Mutating a minibinder against an archaeal HEPN domain-containing protein

Target, a HEPN domain-containing protein from Archaea: MIVEKAREWLKKAETDLKVANILIREGIYDYSLFHSQQAVEKYLKAFLTYHNKPFGKTHNIPLLLSLCAEIDQSFEDLLKLDFSILFPLGVTIRYPIGREVTEDEAKEAIEIAEKVREFILRKTG

Starting minibinder: MKTYMERFEELMKEVLKEVREKSKDAASEDEKQEAIRRLVAANAAYFVLKKIEKGVDKEEALDQVLSKIGNDESVEAFTKEMVEEQLAAQ

Backbone model:
């Protein structure tokens, strides 16, 4: 059922966010950032699944955001989130292995993922 | 009489639409990836302009934002161009 499939995406996203919070407390900032990014990706997929909108096998958060905005224009509000921290270029998955991630960057990524979580939960409830 | 920040927010919305359109009509991965790079650059430029509005020197604001993006020369070039275009329109 479409609603049940969307809930599975939400569960996966919630798990990634929990892992991100554990890892930041353990000082493992690059993996915390990665899981924050995974959480955002899965929250957006949950919204698309909730609306029966196909997205293929993509990890491209900017593309997912564009598809969400087609359904609900208020997703344009998420354009003000800092992409440099959270939305890596779609062609590379060099995070977390390409550079050092600071504690502040990992914290900001969690905050962004929590904002996306709140945004998505209001729209899928 | 929108502020240049408000005008730039509309530009970001236009670039987001471009990503969607290129993804639907993309004959090549290169065109799709360039649209994505422009969106990332527009988002970066937004934060640069926001810092400048708060009084940060332009070159310092660029350095602070671009150091987070990594080593994508196209994104850096697009970001600088977008910032310069908006400041010149003032």
């Amino acid at each position: 059922m479409i609603v049940e499939k969307a809930r599975e995406w939400l569960k996966k996203a919630e798990t990634d966010l929990k892992v991100a919070n554990i890892l930041i407390r353990e000082g493992i900032y690059d993996y915390s950032l990665f899981h924050s990014q995974q959480a955002v990706e899965k929250y957006l997929k949950a919204f698309l699944t909730y609306h029966n909108k196909p997205f293929g096998k993509t990890h491209n958060i900017p593309l997912l955001l564009s598809l969400c905005a087609e359904i609900d224009q208020s997703f344009e509000d998420l354009l003000k989130l800092d992409f440099s921290i959270l939305f890596p270029l779609g062609v590379t998955i060099r995070y977390p292995i390409g550079r050092e991630v600071t504690e502040d960057e990992a914290k900001e990524a969690i905050e962004i993922a929590e904002k996306v979580r709140e945004f998505i939960l209001r729209k899928t409830g | 009489m929108k502020t240049y920040m408000e005008r730039f927010e509309e530009l970001m919305k236009e670039v987001l639409k471009e990503v969607r359109e290129k993804s639907k009509d993309a004959a090549s991965e290169d065109e799709k990836q360039e649209a994505i790079r422009r969106l990332v650059a527009a988002n970066a430029a937004y934060f640069v302009l926001k810092k400048i509005e708060k009084g940060v020197d332009k070159e310092e604001a660029l350095d602070q934002v671009l150091s987070k993006i990594g080593n994508d020369e196209s994104v850096e070039a697009f970001t600088k161009e977008m910032v310069e275009e908006q400041l010149a329109a003032q």

Every structure and binding effect described here was computed, and none was measured.

The first step put isoleucine in place of Lys68, on the binder's third helix. The lysine formed salt bridges with the target's Asp82 and Glu108 and lay against Ile85. The variant ranked far lower than the starting design and could not be placed reliably on the target. Removing the positive charge probably left those acidic side chains without a partner.

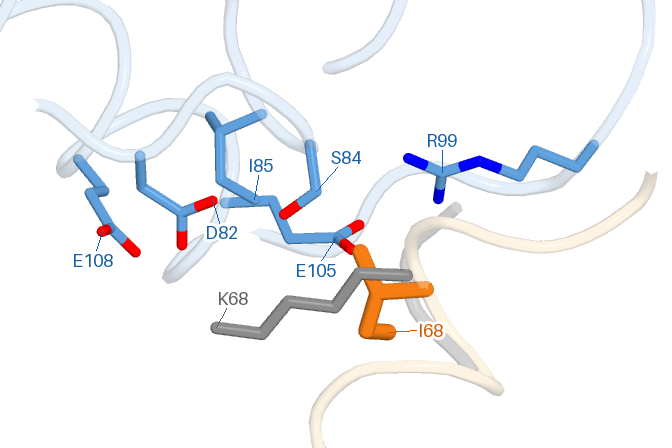
Isoleucine (orange) in place of Lys68 (gray), laid onto the earlier pose, with target residues including Asp82, Ile85 and Glu108 in blue. These views use one predicted model apiece and draw its polar contacts as dashes; the text goes by what most predictions agree on, which may be fewer bonds.

Step 2 placed tyrosine at Lys13 and threonine at Arg20, both on the first helix, where the old residues rested on the target's Glu76 and Glu70, respectively. The calculation disfavored the pair, and the binding geometry became uncertain. Each mutation removed a positive charge beside a glutamate, but their effects could not be separated.

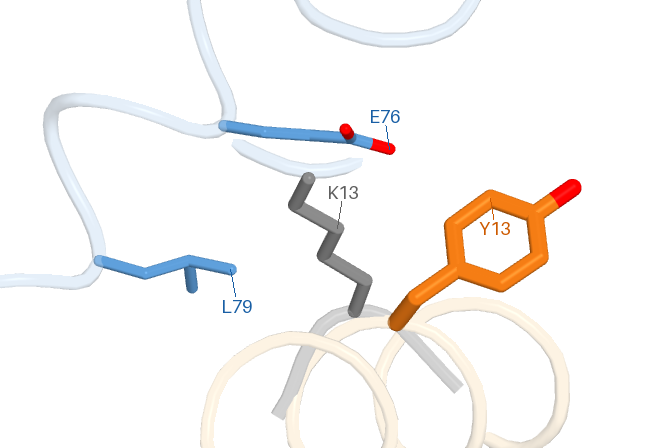
Tyrosine in place of Lys13, laid onto the earlier pose, near target Glu76 and Leu79.

In step 3, isoleucine replaced Leu16, a first-helix residue nestled among the target's Leu65, Ser66, Ala69, Glu76 and Leu79. This design was expected to be a much weaker binder, and no dependable complex emerged. Isoleucine is as hydrophobic as leucine but branches closer to the backbone, so the site probably selects for shape.

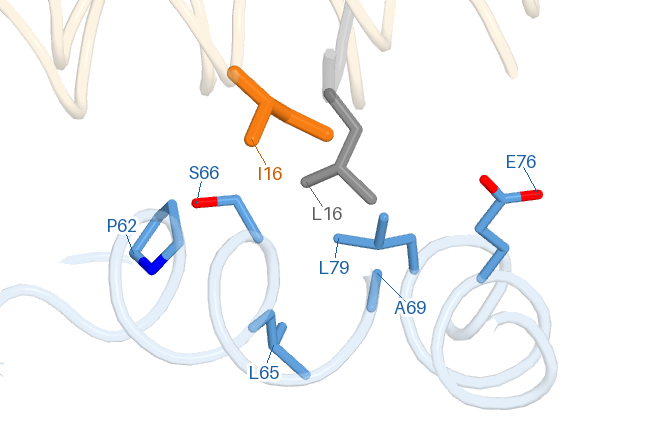
Isoleucine in place of Leu16, with target Pro62, Leu65, Ser66, Ala69, Glu76 and Leu79.

Step 4 tried leucine in place of Asn43, on the second helix, which hydrogen-bonded to the target's backbone at Leu79, Leu81 and Phe83. It ranked far worse, with no clear placement on the target. Leucine is similar in size but has no amide, and likely left those backbone groups unsatisfied.

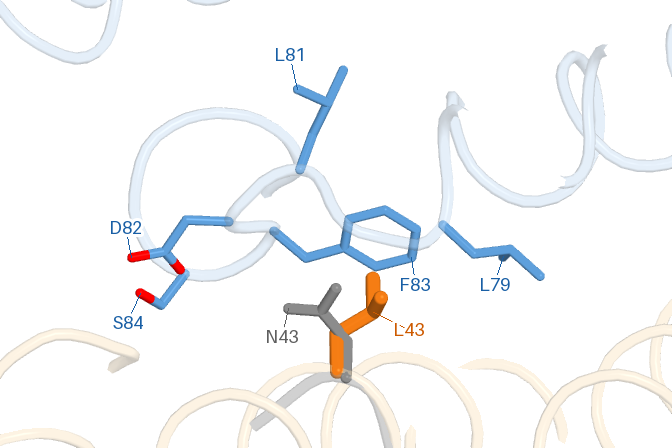
Leucine in place of Asn43, laid onto the earlier pose, beside target Leu79, Leu81 and Phe83.

One turn along, Phe47 lay across the target's Lys80, Leu81 and Asp82, and step 5 substituted isoleucine. The calculation strongly disfavored the mutation and settled on no reliable arrangement. A branched aliphatic side chain may suit this largely polar edge poorly.

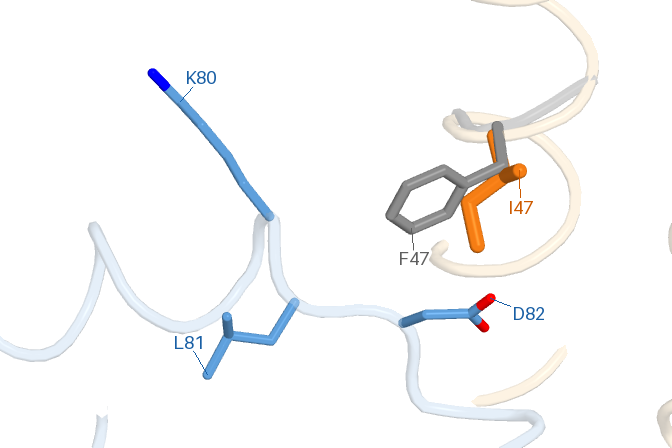
Isoleucine in place of Phe47, laid onto the earlier pose, with target Lys80, Leu81 and Asp82.

Step 6 combined asparagine in place of Phe47 with serine in place of Lys32, a second-helix residue that only grazed the target's Leu63. The design ranked far higher and became the current lead, carrying both mutations forward. Asn47 rested on Asp82, while Ser32 made no lasting contact. The binder's Lys50 gained a hydrogen bond to the backbone of target Lys80, its Ser67 gained a backbone hydrogen bond to Arg99, and its Leu39 left Pro62. A small amide plausibly suits Asp82 and makes room for Lys50, though neither mutation was tested alone.

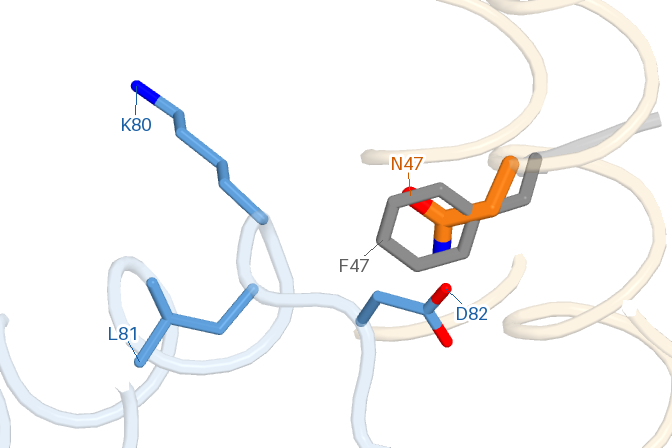
Asparagine in place of Phe47, with target Lys80, Leu81 and Asp82.

Step 7 put tryptophan in place of Tyr46, which leaned on the target's Lys80 from the second helix. The variant ranked below the current lead. Trp46 still touched Lys80, the binder's Glu9 formed a salt bridge with that lysine, and Leu39 returned to Pro62, but Lys50 lost its hydrogen bond. The larger ring may have disturbed that neighboring interaction.

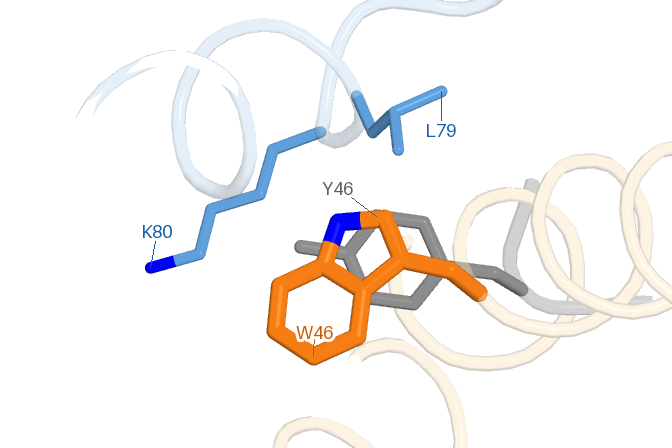
Tryptophan in place of Tyr46, next to target Leu79 and Lys80.

In step 8, aspartate replaced Ser67, the third-helix residue with a backbone hydrogen bond to the target's Arg99. A weaker binder was expected from this mutation. Asp67 only brushed Arg99 and formed no salt bridge, although Leu39 again met Pro62. The lost hydrogen bond, and perhaps repulsion from the target's nearby Glu105, could account for the result.

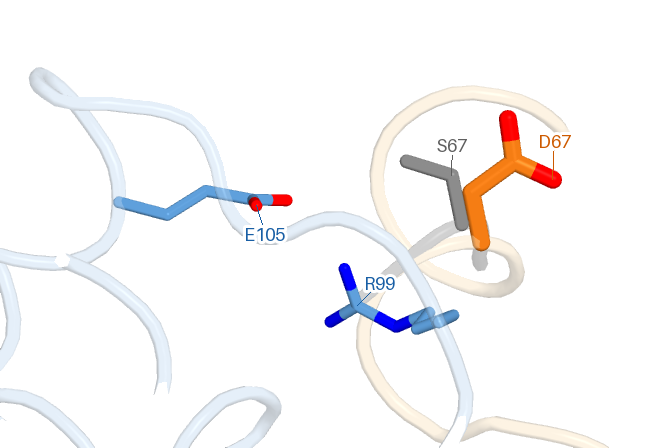
Aspartate in place of Ser67, with target Arg99 and Glu105.

Step 9 tested aspartate in place of Asn47, which sat against the target's Asp82. It ranked far worse, and the complex was no longer well defined. The side chains are nearly identical in shape, so repulsion between the two aspartates was the likely cause.

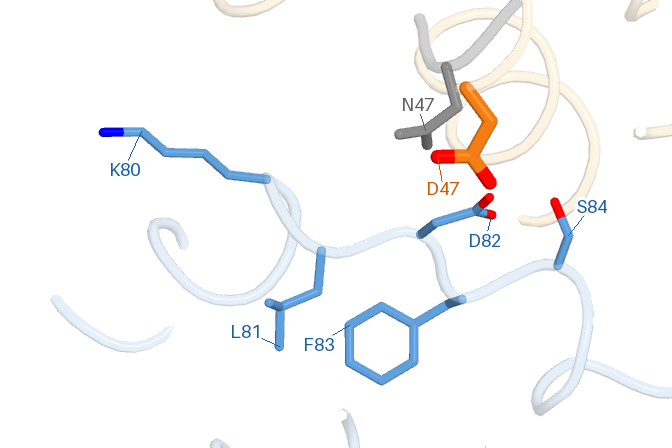
Aspartate in place of Asn47, laid onto the earlier pose, facing target residues Lys80 through Ser84.

Step 10 put valine in place of Lys68, which in the current lead paired with the target's Asp82 and Glu108 and touched Ser84 and Ile85. The calculation disfavored it heavily. Val68 kept only the contact with Ile85, while Leu39 regained Pro62. As with isoleucine, hydrophobic contact apparently could not substitute for the salt bridges.

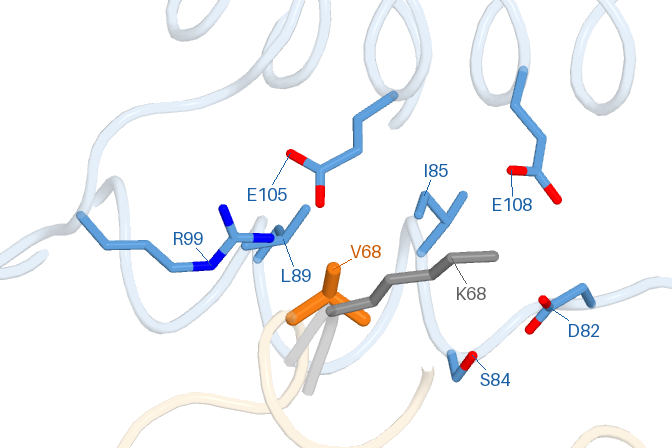
Valine in place of Lys68, with target residues including Asp82, Ser84, Ile85 and Glu108.

Step 11 paired arginine in place of Glu18, a first-helix residue with no regular target contact, with alanine in place of Asn47, the neighbor of target Asp82. The design was expected to be a far weaker binder, and its position on the target was unresolved. Losing the amide was a plausible cause, but a contribution from Arg18 could not be excluded.

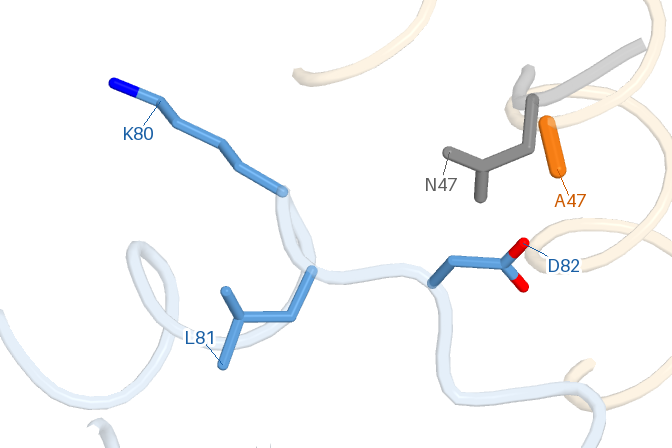
Alanine in place of Asn47, laid onto the earlier pose, near target Lys80, Leu81 and Asp82.

In step 12, glycine replaced Arg20, which had rested on the target's Glu70. The variant ranked higher and took over as the current lead. Gly20 lightly touched Ser66 and Glu70, and the binder's Lys24 now formed a salt bridge with Glu70. The binder's Ile36 also reached Val91, and its Ile69 reached Pro88. Removing the side chain may have let the helix settle closer while Lys24 supplied the charge. This suggested that losing arginine did not by itself explain step 2.

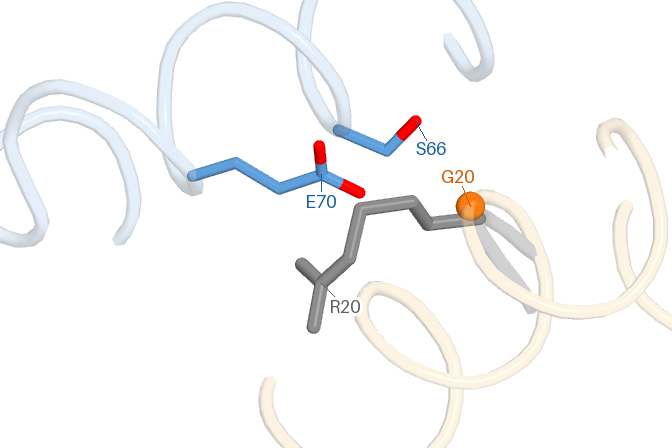
Glycine in place of Arg20, with target Ser66 and Glu70.

Step 13 put methionine in place of Ser23, on the first helix against the target's Leu63, and leucine in place of Ile69, on the third helix against Pro88. Together they ranked lower. Both kept their partners, and Leu69 added Ser84. The binder's Glu9 paired with Lys80 and its Val40 met Pro62, but Leu16 lost Leu65. The extra bulk at position 23 may have shifted the first helix, though neither mutation could be singled out.

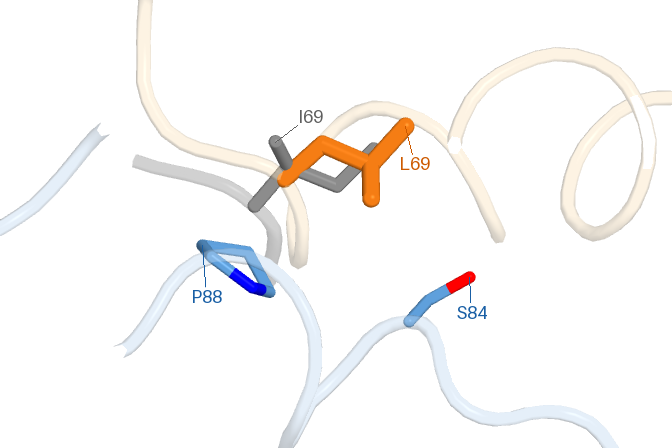
Leucine in place of Ile69, with target Ser84 and Pro88.

Step 14 tried glycine in place of Ala26, in the loop after the first helix and without a persistent target contact. The calculation favored it, making this the current lead. Gly26 likewise stayed clear of the target, and the contacts offered no explanation. Glycine might simply accommodate the turn more easily.

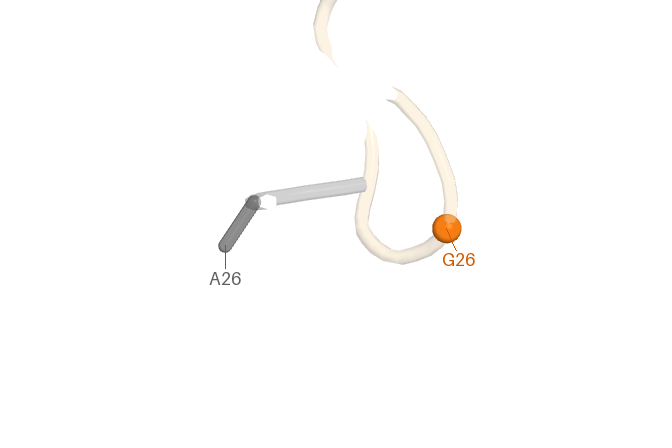
Glycine in place of Ala26, with the old binder laid onto the new pose and no target residue close enough to draw.

Step 15 combined tyrosine in place of Leu39, which touched the target's Pro62 from the second helix, with arginine in place of Lys68, the partner of Asp82 and Glu108. The design ranked far worse. Tyr39 extended its contacts to Leu79 and Phe87, and Arg68 added a salt bridge with Glu105 while leaving Ser84. The binder's Val19 gained Pro62 and Asn43 bonded to the backbone of Ser84, but Leu16 lost Glu76, Val19 lost Ser66 and Ile36 lost Pro62. Either larger side chain could have pushed the helices out of their fit despite the added contacts.

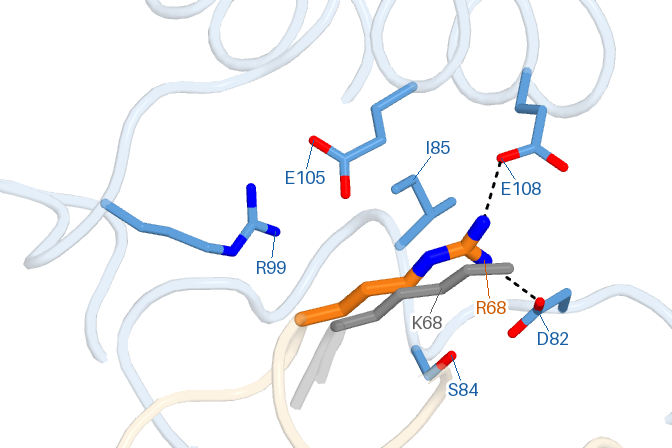
Arginine in place of Lys68, with target residues including Asp82, Ile85, Glu105 and Glu108.

Step 16 put leucine in place of Glu9, on the first helix, which by then made only glancing contact with the target's Lys80. The variant was expected to be a weaker binder. Leu9 lay against Lys80, but the binder's Leu16 lost Glu76, Ile36 lost Val91, and Asn43 no longer packed against Phe83. A hydrophobic contact at the rim seemed to come at the expense of more central packing.

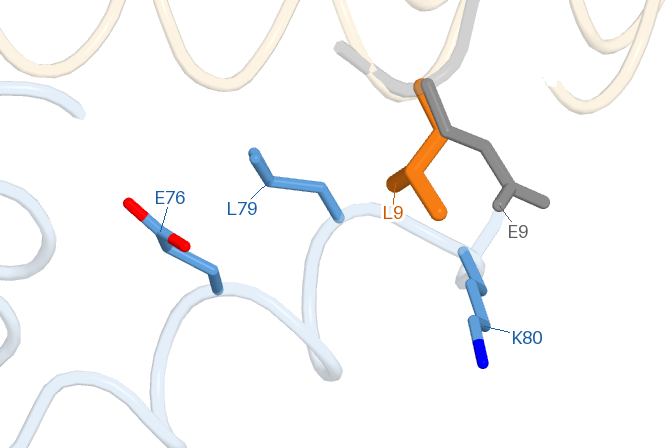
Leucine in place of Glu9, with target Glu76, Leu79 and Lys80.

The best design overall was that of step 14, carrying Gly20, Gly26, Ser32 and Asn47. It ranked far higher than the start, and its interface was predicted with confidence. In that model, Asn47 hydrogen-bonded to the target's Asp82, and the backbone of Gly20 to Ser66.

Final minibinder: MKTYMERFEELMKEVLKEVGEKSKDGASEDESQEAIRRLVAANAAYNVLKKIEKGVDKEEALDQVLSKIGNDESVEAFTKEMVEEQLAAQ

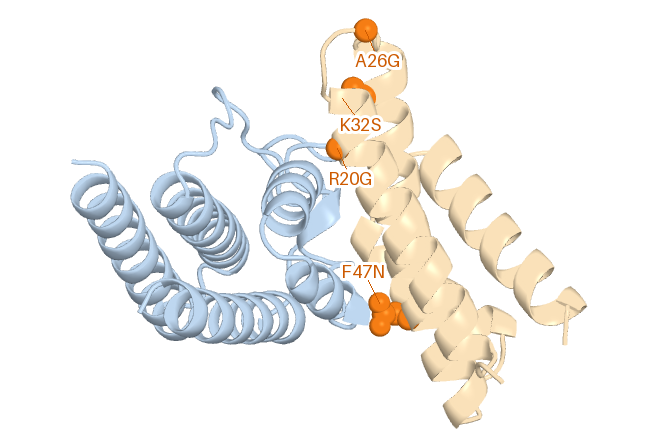
The final complex, with the target in pale blue, the binder in pale orange and the side chains that differ from the start as orange spheres.

For this target, the predictions favored three main binder anchors: leucine at 16 against the target's Leu65 and Leu79, asparagine at 43 bonding to the backbone of Leu79, Leu81 and Phe83, and lysine at 68 bridging Asp82 and Glu108. Around them, they favored a neutral amide at 47 beside Asp82, tyrosine at 46 and lysine at 50 by Lys80, serine at 67 near Arg99, and glycine at 20, with the binder's Lys24 pairing with Glu70. Glycine also suited the loop at 26.

The predictions disfavored isoleucine at 16 or 47, hydrophobic replacements at 9, 43 or 68, aspartate at 47 or 67, and a larger ring at 46. Added bulk at 23 or 39 and arginine at 68 were disfavored only in combinations, so those remain less certain. New contacts did not guarantee a higher rank when existing packing or hydrogen bonds were lost.